A binder at this site had to suit several kinds of surface at once: an aromatic ring on one loop, a neighboring stretch of hydroxyl groups and charges, and a helix where small and nonpolar residues sat among glutamines. The chemical problem was to cover the greasy parts while satisfying the polar ones. The target was a low molecular weight protein arginine phosphatase from a Clostridia bacterium, and the binder was a 72-residue miniprotein that met it with two helices.

Target sequence: MKRILIVCTGNTCRSPMAGALAAKLAGEEFGREVEIKTAGIAAFPGAPASPQAVTVMEEKGLDLAEHAAQPVSLELVEWAELILTMTAGHKQVMLGQFPQAGQKLFTLGEYAGNPAPQEIPDPFGGTVEDYRRTAQVLEEALRGVLAVLSKEN

Starting binder: SADELQRRAHAVIMRMDQALDELYREVEGDEEGRRRVVALRMLQVRIKKVMSALVERARREERRRRGLPPPQ

Predicted complex (target, then binder):
Amino acid sequence: MKRILIVCTGNTCRSPMAGALAAKLAGEEFGREVEIKTAGIAAFPGAPASPQAVTVMEEKGLDLAEHAAQPVSLELVEWAELILTMTAGHKQVMLGQFPQAGQKLFTLGEYAGNPAPQEIPDPFGGTVEDYRRTAQVLEEALRGVLAVLSKEN
Amino acid sequence: SADELQRRAHAVIMRMDQALDELYREVEGDEEGRRRVVALRMLQVRIKKVMSALVERARREERRRRGLPPPQ
Repeated sequence: MKRILIVCTGNTCRSPMAGALAAKLAGEEFGREVEIKTAGIAAFPGAPASPQAVTVMEEKGLDLAEHAAQPVSLELVEWAELILTMTAGHKQVMLGQFPQAGQKLFTLGEYAGNPAPQEIPDPFGGTVEDYRRTAQVLEEALRGVLAVLSKEN
Repeated sequence: SADELQRRAHAVIMRMDQALDELYREVEGDEEGRRRVVALRMLQVRIKKVMSALVERARREERRRRGLPPPQ
């Protein structure tokens, strides 16, 4: 079971949705289990997922109501076999704070090997529809990630 | 309330993040510009730490007014 850490800024919008979607897609489309934790480079511990993220995930049968944000920590970095960030900016902060993790640290698009990798848009401050669009982009990117993981075994 | 202060602090951090993402894209191809934007993101992390201290002070005050013991 691959240990995956998914990182955004606040751990209330993109990474909680990404974590829920990744677990669902891994089981349903790739027939495997992954162990997923999420965190933020500037998260306030205990902060709930945004209401729009909860709403969009509920539409997909996924429950974020009990999500509690956590900051990235050395323990999480050491636990992870793969670290995935939403943007190149997140990746650069992670490299600056944890240079030893560089070999397992990628944006979603980089890991998927897309020739023109997309960064995951930040829906913060937006509507439920903005969050739906971000979830769609996440699903697409995560399918690419999971396809690569399936070839690695 | 302390919960409201945390929500406001979180919003500040997220607005900063969005501005820094935009700035990072604006300096595409400018290696020094990119390094400077990364430095600003490290400052964002420090700002969050200061805001966390303000939130924790507010939570202690709320507990004191309610007769609850301070956190560990």

All structures and outcomes here were computed predictions, not laboratory measurements. Each variant carried one substitution in the binder and was compared with the parent, the best design up to that point.

## Variant 1: position 18

Predicted affinity for the glutamine 18 to arginine variant stayed about the same. On the binder's first helix, glutamine had touched the target's Asp122 and Phe124, hydrogen bonding to the aspartate and to the phenylalanine's backbone. Arginine kept only the backbone bond and, despite its charge, formed no salt bridge with Asp122. The parent was retained.

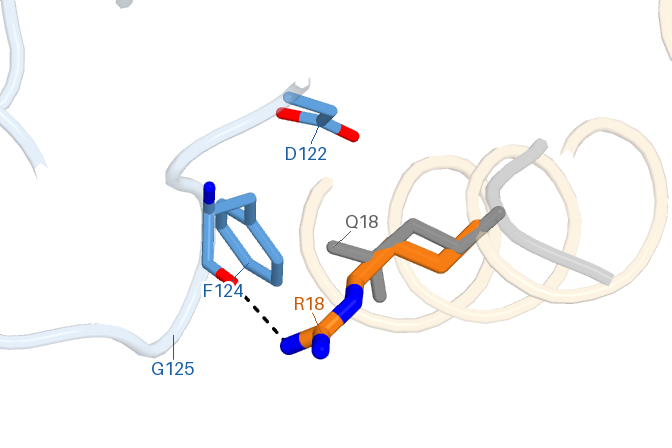
Glutamine 18 to arginine near the target's Asp122, Phe124 and Gly125, with the old side chain gray, the new one orange and target residues blue. Dashes in these pictures mark polar contacts in a single prediction; a bond that most other predictions lack is treated as absent in the text.

## Variant 2: position 13

The isoleucine 13 to tyrosine change seemed to hurt predicted binding, and it was dropped. Isoleucine, on the first helix, had rested against the target's Phe44. The variant could not be placed reliably on the target, so its contacts were unknown. Perhaps the larger ring did not fit.

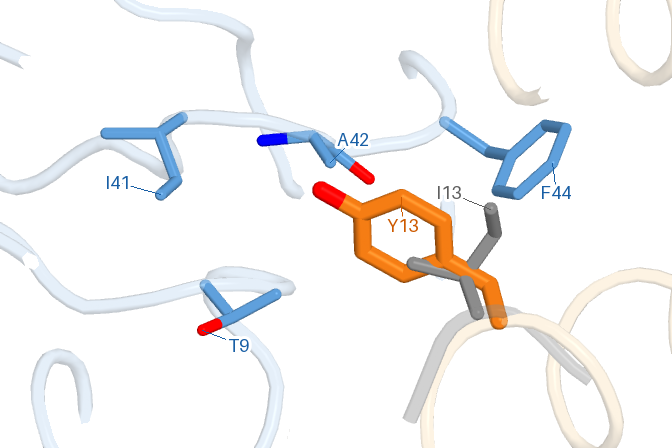
Isoleucine 13 to tyrosine, overlaid on the parent's pose, with the target's Thr9, Ile41, Ala42 and Phe44.

## Variant 3: position 9

The modeling suggested that alanine 9 to valine loosened binding relative to the parent, which stayed. Alanine also lay against the target's Phe44, one helical turn from the binder's Ile13. Again no trustworthy pose emerged. A branched side chain may have crowded a spot sized for a methyl group.

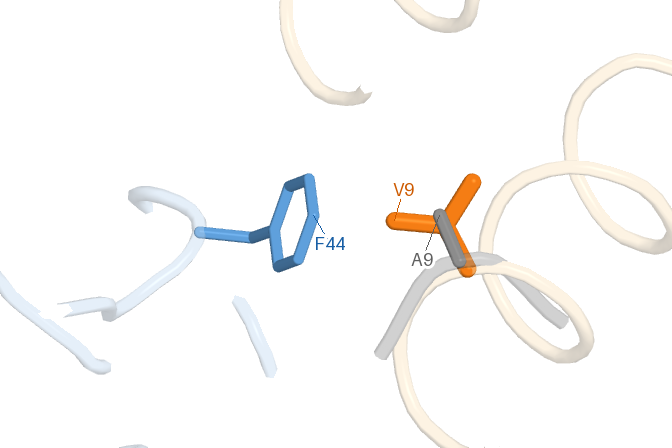
Alanine 9 to valine, overlaid on the parent's pose, beside the target's Phe44.

## Variant 4: position 6

There was reason to expect that glutamine 6 to aspartate made binding far weaker. Glutamine, early in the first helix, had leaned on the target's Phe44, whereas the variant's placement was uncertain. A short, charged side chain was plausibly a poor partner for an aromatic ring. It was discarded.

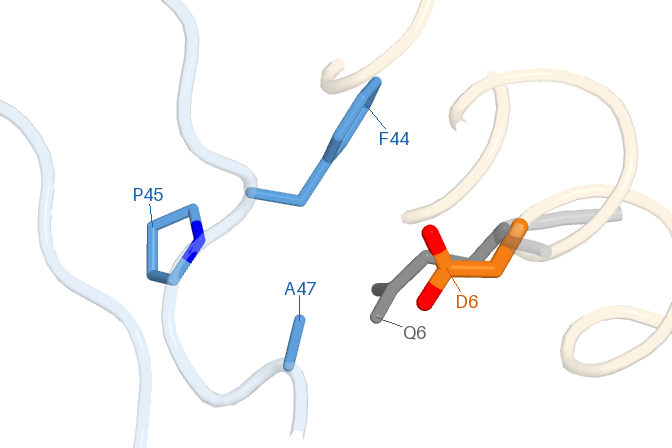
Glutamine 6 to aspartate, overlaid on the parent's pose, with the target's Phe44, Pro45 and Ala47.

## Variant 5: position 41

What arginine 41 to methionine did to predicted binding was strengthen it. From the second helix, both side chains met Gly89 and Val93 on a target helix. Methionine probably suited this nonpolar patch because it covered it without bringing a charge. Elsewhere, the binder's Tyr24 gained contact with the target's Ala88 and Gly89, while the binder's Asp21 came near the target's like-charged Glu119. This variant became the parent.

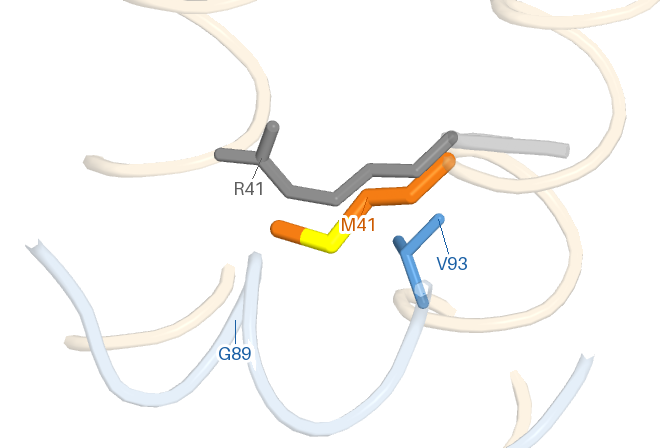
Arginine 41 to methionine beside the target's Gly89 and Val93.

## Variant 6: position 14

Between methionine 14 to tyrosine and the parent, the predicted advantage went to the parent. Methionine, on the first helix, had touched the target's Thr9 and Phe124. Tyrosine kept these, reached Gly10 and Cys13, and hydrogen bonded to Thr12 and the Gly10 and Thr12 backbones. However, the binder's His10 lost its bond to Thr12 and its contact with Phe124. The new interactions apparently did not repay that loss, and methionine stayed.

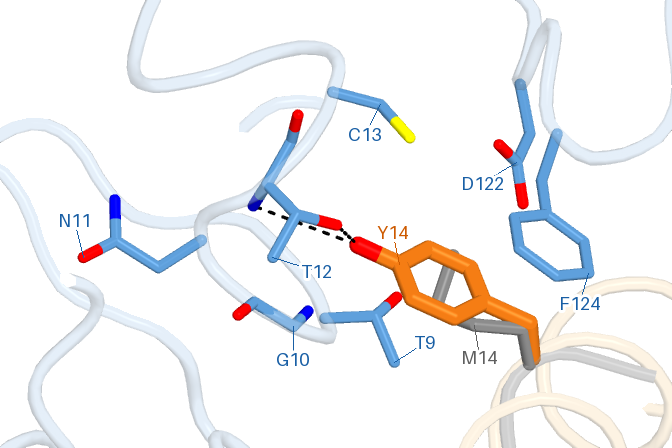
Methionine 14 to tyrosine among the target's Thr9, Gly10, Thr12, Cys13 and Phe124.

## Variant 7: position 21

Predicted affinity for the aspartate 21 to asparagine variant was essentially unchanged. Aspartate, on the first helix, had sat near the target's negative Glu119. The neutral amide removed that pairing and hydrogen bonded to the target's Thr87, while the binder's Arg25 gained a salt bridge with Glu119. These favorable-looking contacts did not explain the flat result, and the parent remained.

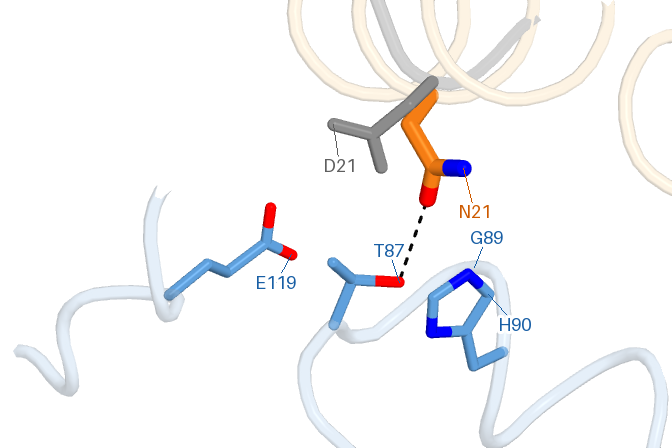
Aspartate 21 to asparagine near the target's Thr87, His90 and Glu119.

## Variant 8: position 10

The histidine 10 to asparagine change appeared to harm modeled binding. Histidine, on the first helix, had hydrogen bonded to the target's Thr12 and nestled against Thr12, Phe44 and Phe124. Asparagine retained only Phe44, probably being too small to bridge these loops. Histidine was kept.

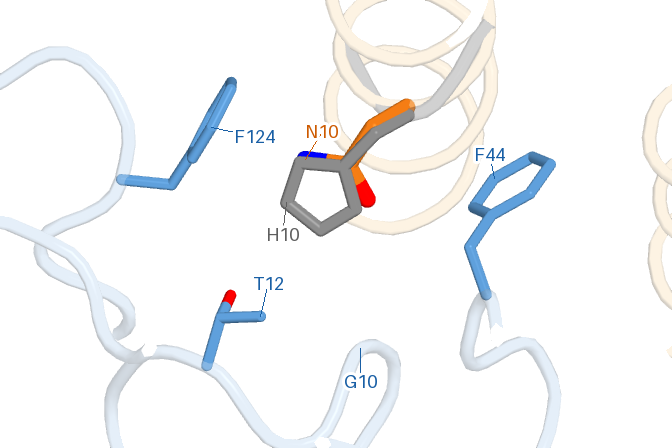
Histidine 10 to asparagine with the target's Gly10, Thr12, Phe44 and Phe124.

## Variant 9: position 45

The modeled complex suggested that valine 45 to serine left binding about where the parent had it. Valine, on the second helix, had only grazed the target's Ile41, Val93 and Gln97, and serine just brushed Ile41, Ala42 and Gln97. So marginal a position presumably had little to gain or lose. The substitution was not adopted.

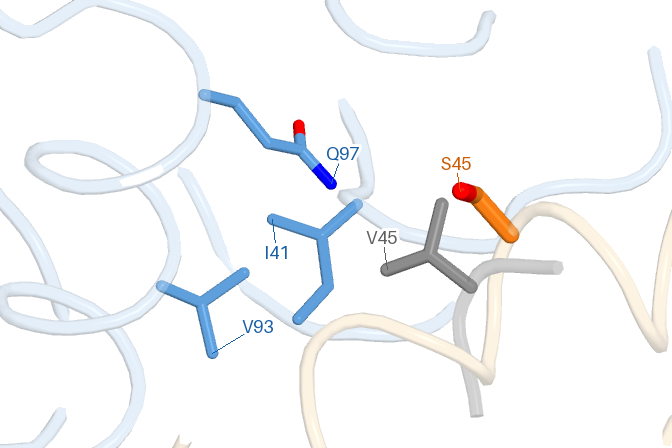
Valine 45 to serine near the target's Ile41, Val93 and Gln97.

## Variant 10: position 6

Glutamine 6 to serine was expected to make binding weaker. Glutamine had reached the target's Phe44, but serine held no lasting contact with the target. Since serine was neutral, this suggested that shortness was a liability here even without aspartate's charge. The parent stood.

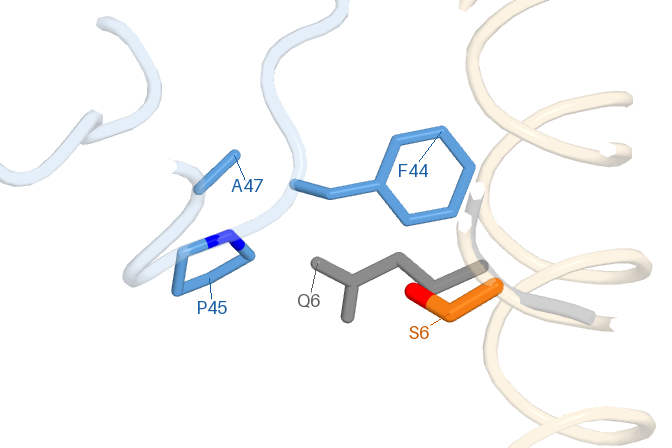
Glutamine 6 to serine near the target's Phe44, Pro45 and Ala47.

## Variant 11: position 17

The predicted effect of aspartate 17 to serine was to strengthen binding. Aspartate, on the first helix, had hydrogen bonded to the target's Thr9 and His90 and formed a salt bridge with Arg14, but it also lay near the negative Asp122. Serine kept only its contact and bond with Thr9. Relief from repulsion may have outweighed the lost partners.

Elsewhere, the binder's Arg15 met the target's Phe124, its Asp21 was no longer close to Glu119, and its Tyr24 left Gly89. Ser17 joined Met41 in the new parent.

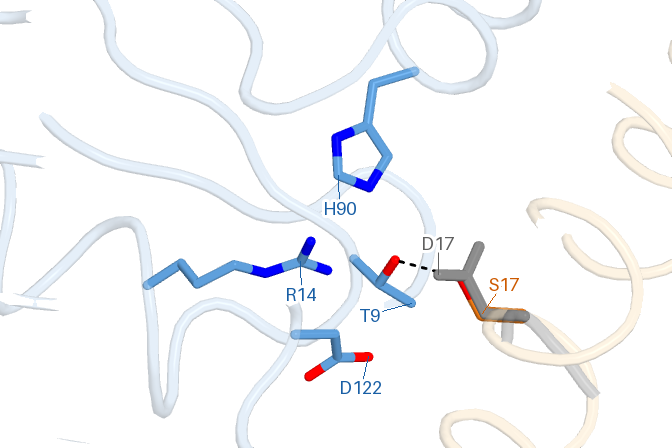
Aspartate 17 to serine with the target's Thr9, Arg14, His90 and Asp122.

## Variant 12: position 52

Between serine 52 to asparagine and the parent, the predicted advantage went to the variant. Both residues, on the second helix, lay against the target's Phe44, so the contacts did not explain the gain. The larger amide may have covered the ring more fully. Asn52 was carried forward.

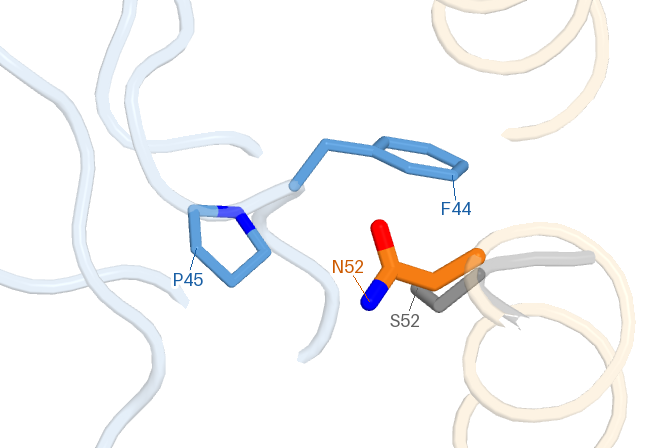
Serine 52 to asparagine beside the target's Phe44 and Pro45.

## Variant 13: position 17

Predicted affinity for the serine 17 to aspartate variant went down. This reversal kept the bond to the target's Thr9 and restored both the Arg14 salt bridge and the closeness to Asp122. The binder's Asp21 traded Asp122 for Glu119 as its like-charged neighbor, and its Tyr24 regained Gly89. The result supported the inference that a carboxylate at position 17 cost more than its salt bridge returned. Serine stayed.

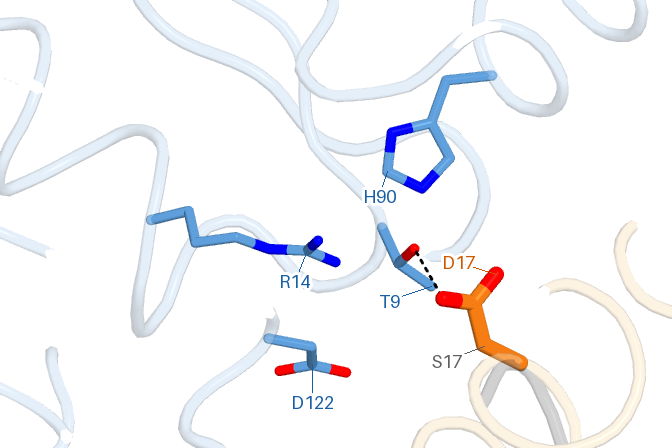
Serine 17 to aspartate with the target's Thr9, Arg14, His90 and Asp122.

## Variant 14: position 18

The glutamine 18 to phenylalanine change seemed to hurt predicted binding and was set aside. Glutamine had hydrogen bonded to the target's Asp122 and the Phe124 backbone, whereas phenylalanine merely skimmed Asp122. The binder's Asp21 also ceased to lie near Asp122. Because arginine had kept the backbone bond and was tolerated, that bond was likely the more important one.

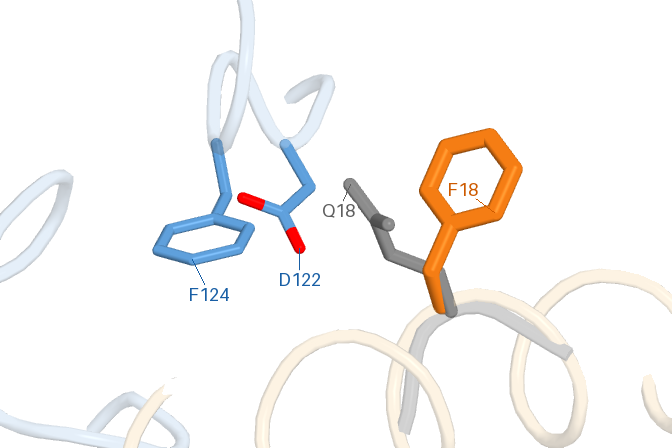
Glutamine 18 to phenylalanine beside the target's Asp122 and Phe124.

## Variant 15: position 10

The modeled complex suggested that histidine 10 to phenylalanine greatly loosened binding. The new ring still touched the target's Thr12, Phe44 and Phe124 and added Gly10, but could not hydrogen bond to Thr12. The binder's Asp21 again lost its proximity to Asp122. Asparagine had also lacked the Thr12 bond, and phenylalanine perhaps fared especially badly by covering a hydroxyl it could not satisfy. The parent was kept.

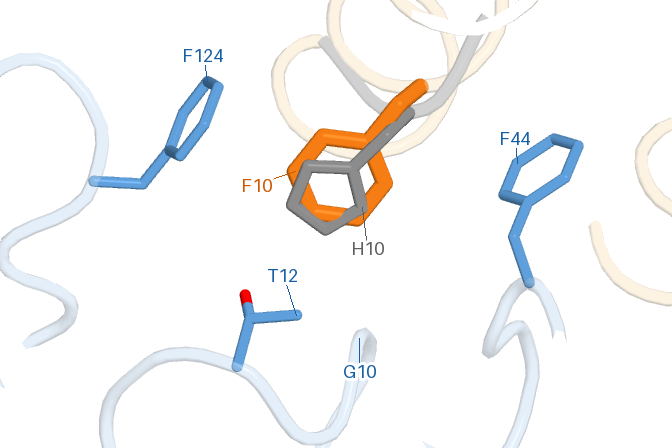
Histidine 10 to phenylalanine with the target's Gly10, Thr12, Phe44 and Phe124.

## Variant 16: position 6

There was reason to expect that glutamine 6 to leucine made binding neither stronger nor weaker. In this parent, glutamine touched the target's Phe44 and hydrogen bonded to the Pro45 backbone. Leucine kept Phe44 and added Ala47, while the binder's Arg59 took up a bond to that backbone. Given the aspartate and serine results, an uncharged side chain that reached Phe44 seemed sufficient. Glutamine remained.

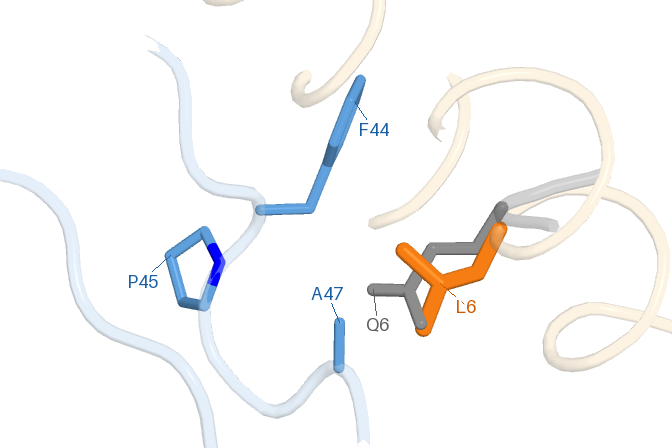
Glutamine 6 to leucine near the target's Phe44, Pro45 and Ala47.

## Variant 17: position 42

What methionine 42 to leucine did to predicted binding was leave it roughly as it was. Both second-helix side chains lay against the target's Val93, Gly96 and Gln97, though in the variant the binder's Asp21 was no longer near Asp122. Their similar size and nonpolar character probably made them interchangeable, and the parent was retained.

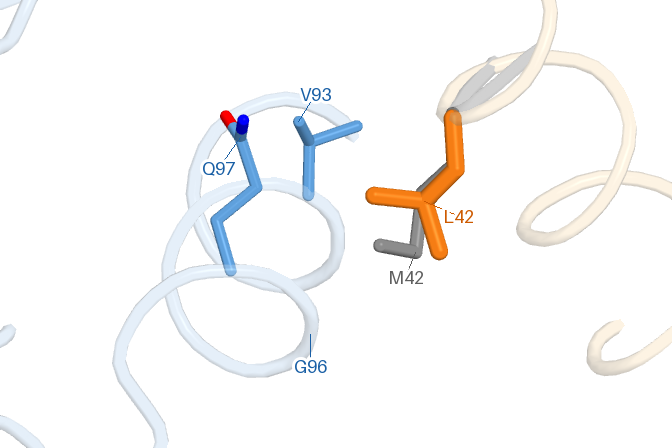
Methionine 42 to leucine beside the target's Val93, Gly96 and Gln97.

## The resulting design

The best design combined arginine 41 to methionine, aspartate 17 to serine and serine 52 to asparagine. It was predicted to bind far better than the starting binder, with a confidently modeled interface.

Final binder: SADELQRRAHAVIMRMSQALDELYREVEGDEEGRRRVVALMMLQVRIKKVMNALVERARREERRRRGLPPPQ

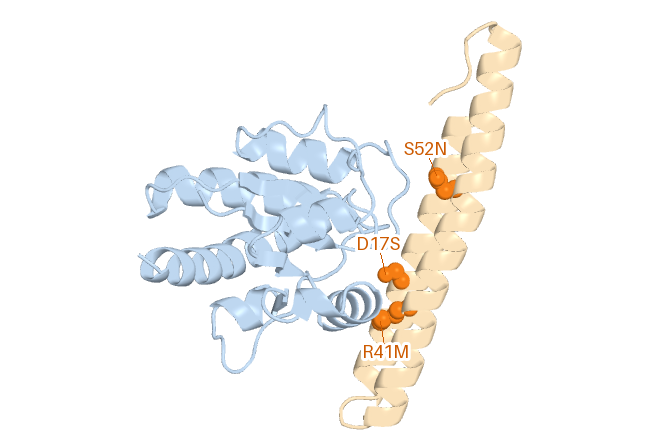
The whole final complex, with the target pale blue, the binder pale orange and side chains that differ from the start as orange spheres.

## What this target wanted

The predictions favored a close fit around the target's Phe44, supplied by the binder's Gln6, Ala9, His10, Ile13, Lys48, Met51 and Asn52. Position 6 suited glutamine or leucine but not the shorter serine or aspartate, and asparagine outdid serine at 52. Added bulk was disfavored at 9 and 13, although those variants' poses were uncertain.

At the polar loops, they favored histidine at 10, hydrogen bonded to the target's Thr12, with methionine rather than tyrosine next to it at 14. Position 17 preferred a small, neutral hydroxyl facing Thr9, and position 18 a donor to the Phe124 backbone. Against the target helix bearing Gly89 and Val93, they favored methionine over arginine at 41 and accepted methionine or leucine at 42. Positions 21 and 45 were indifferent to the substitutions tried.

The predictions argued against a carboxylate at 17 near the target's Asp122, against nonpolar rings in place of the hydrogen bonding side chains at 10 and 18, and against adding contacts at the expense of the binder's His10.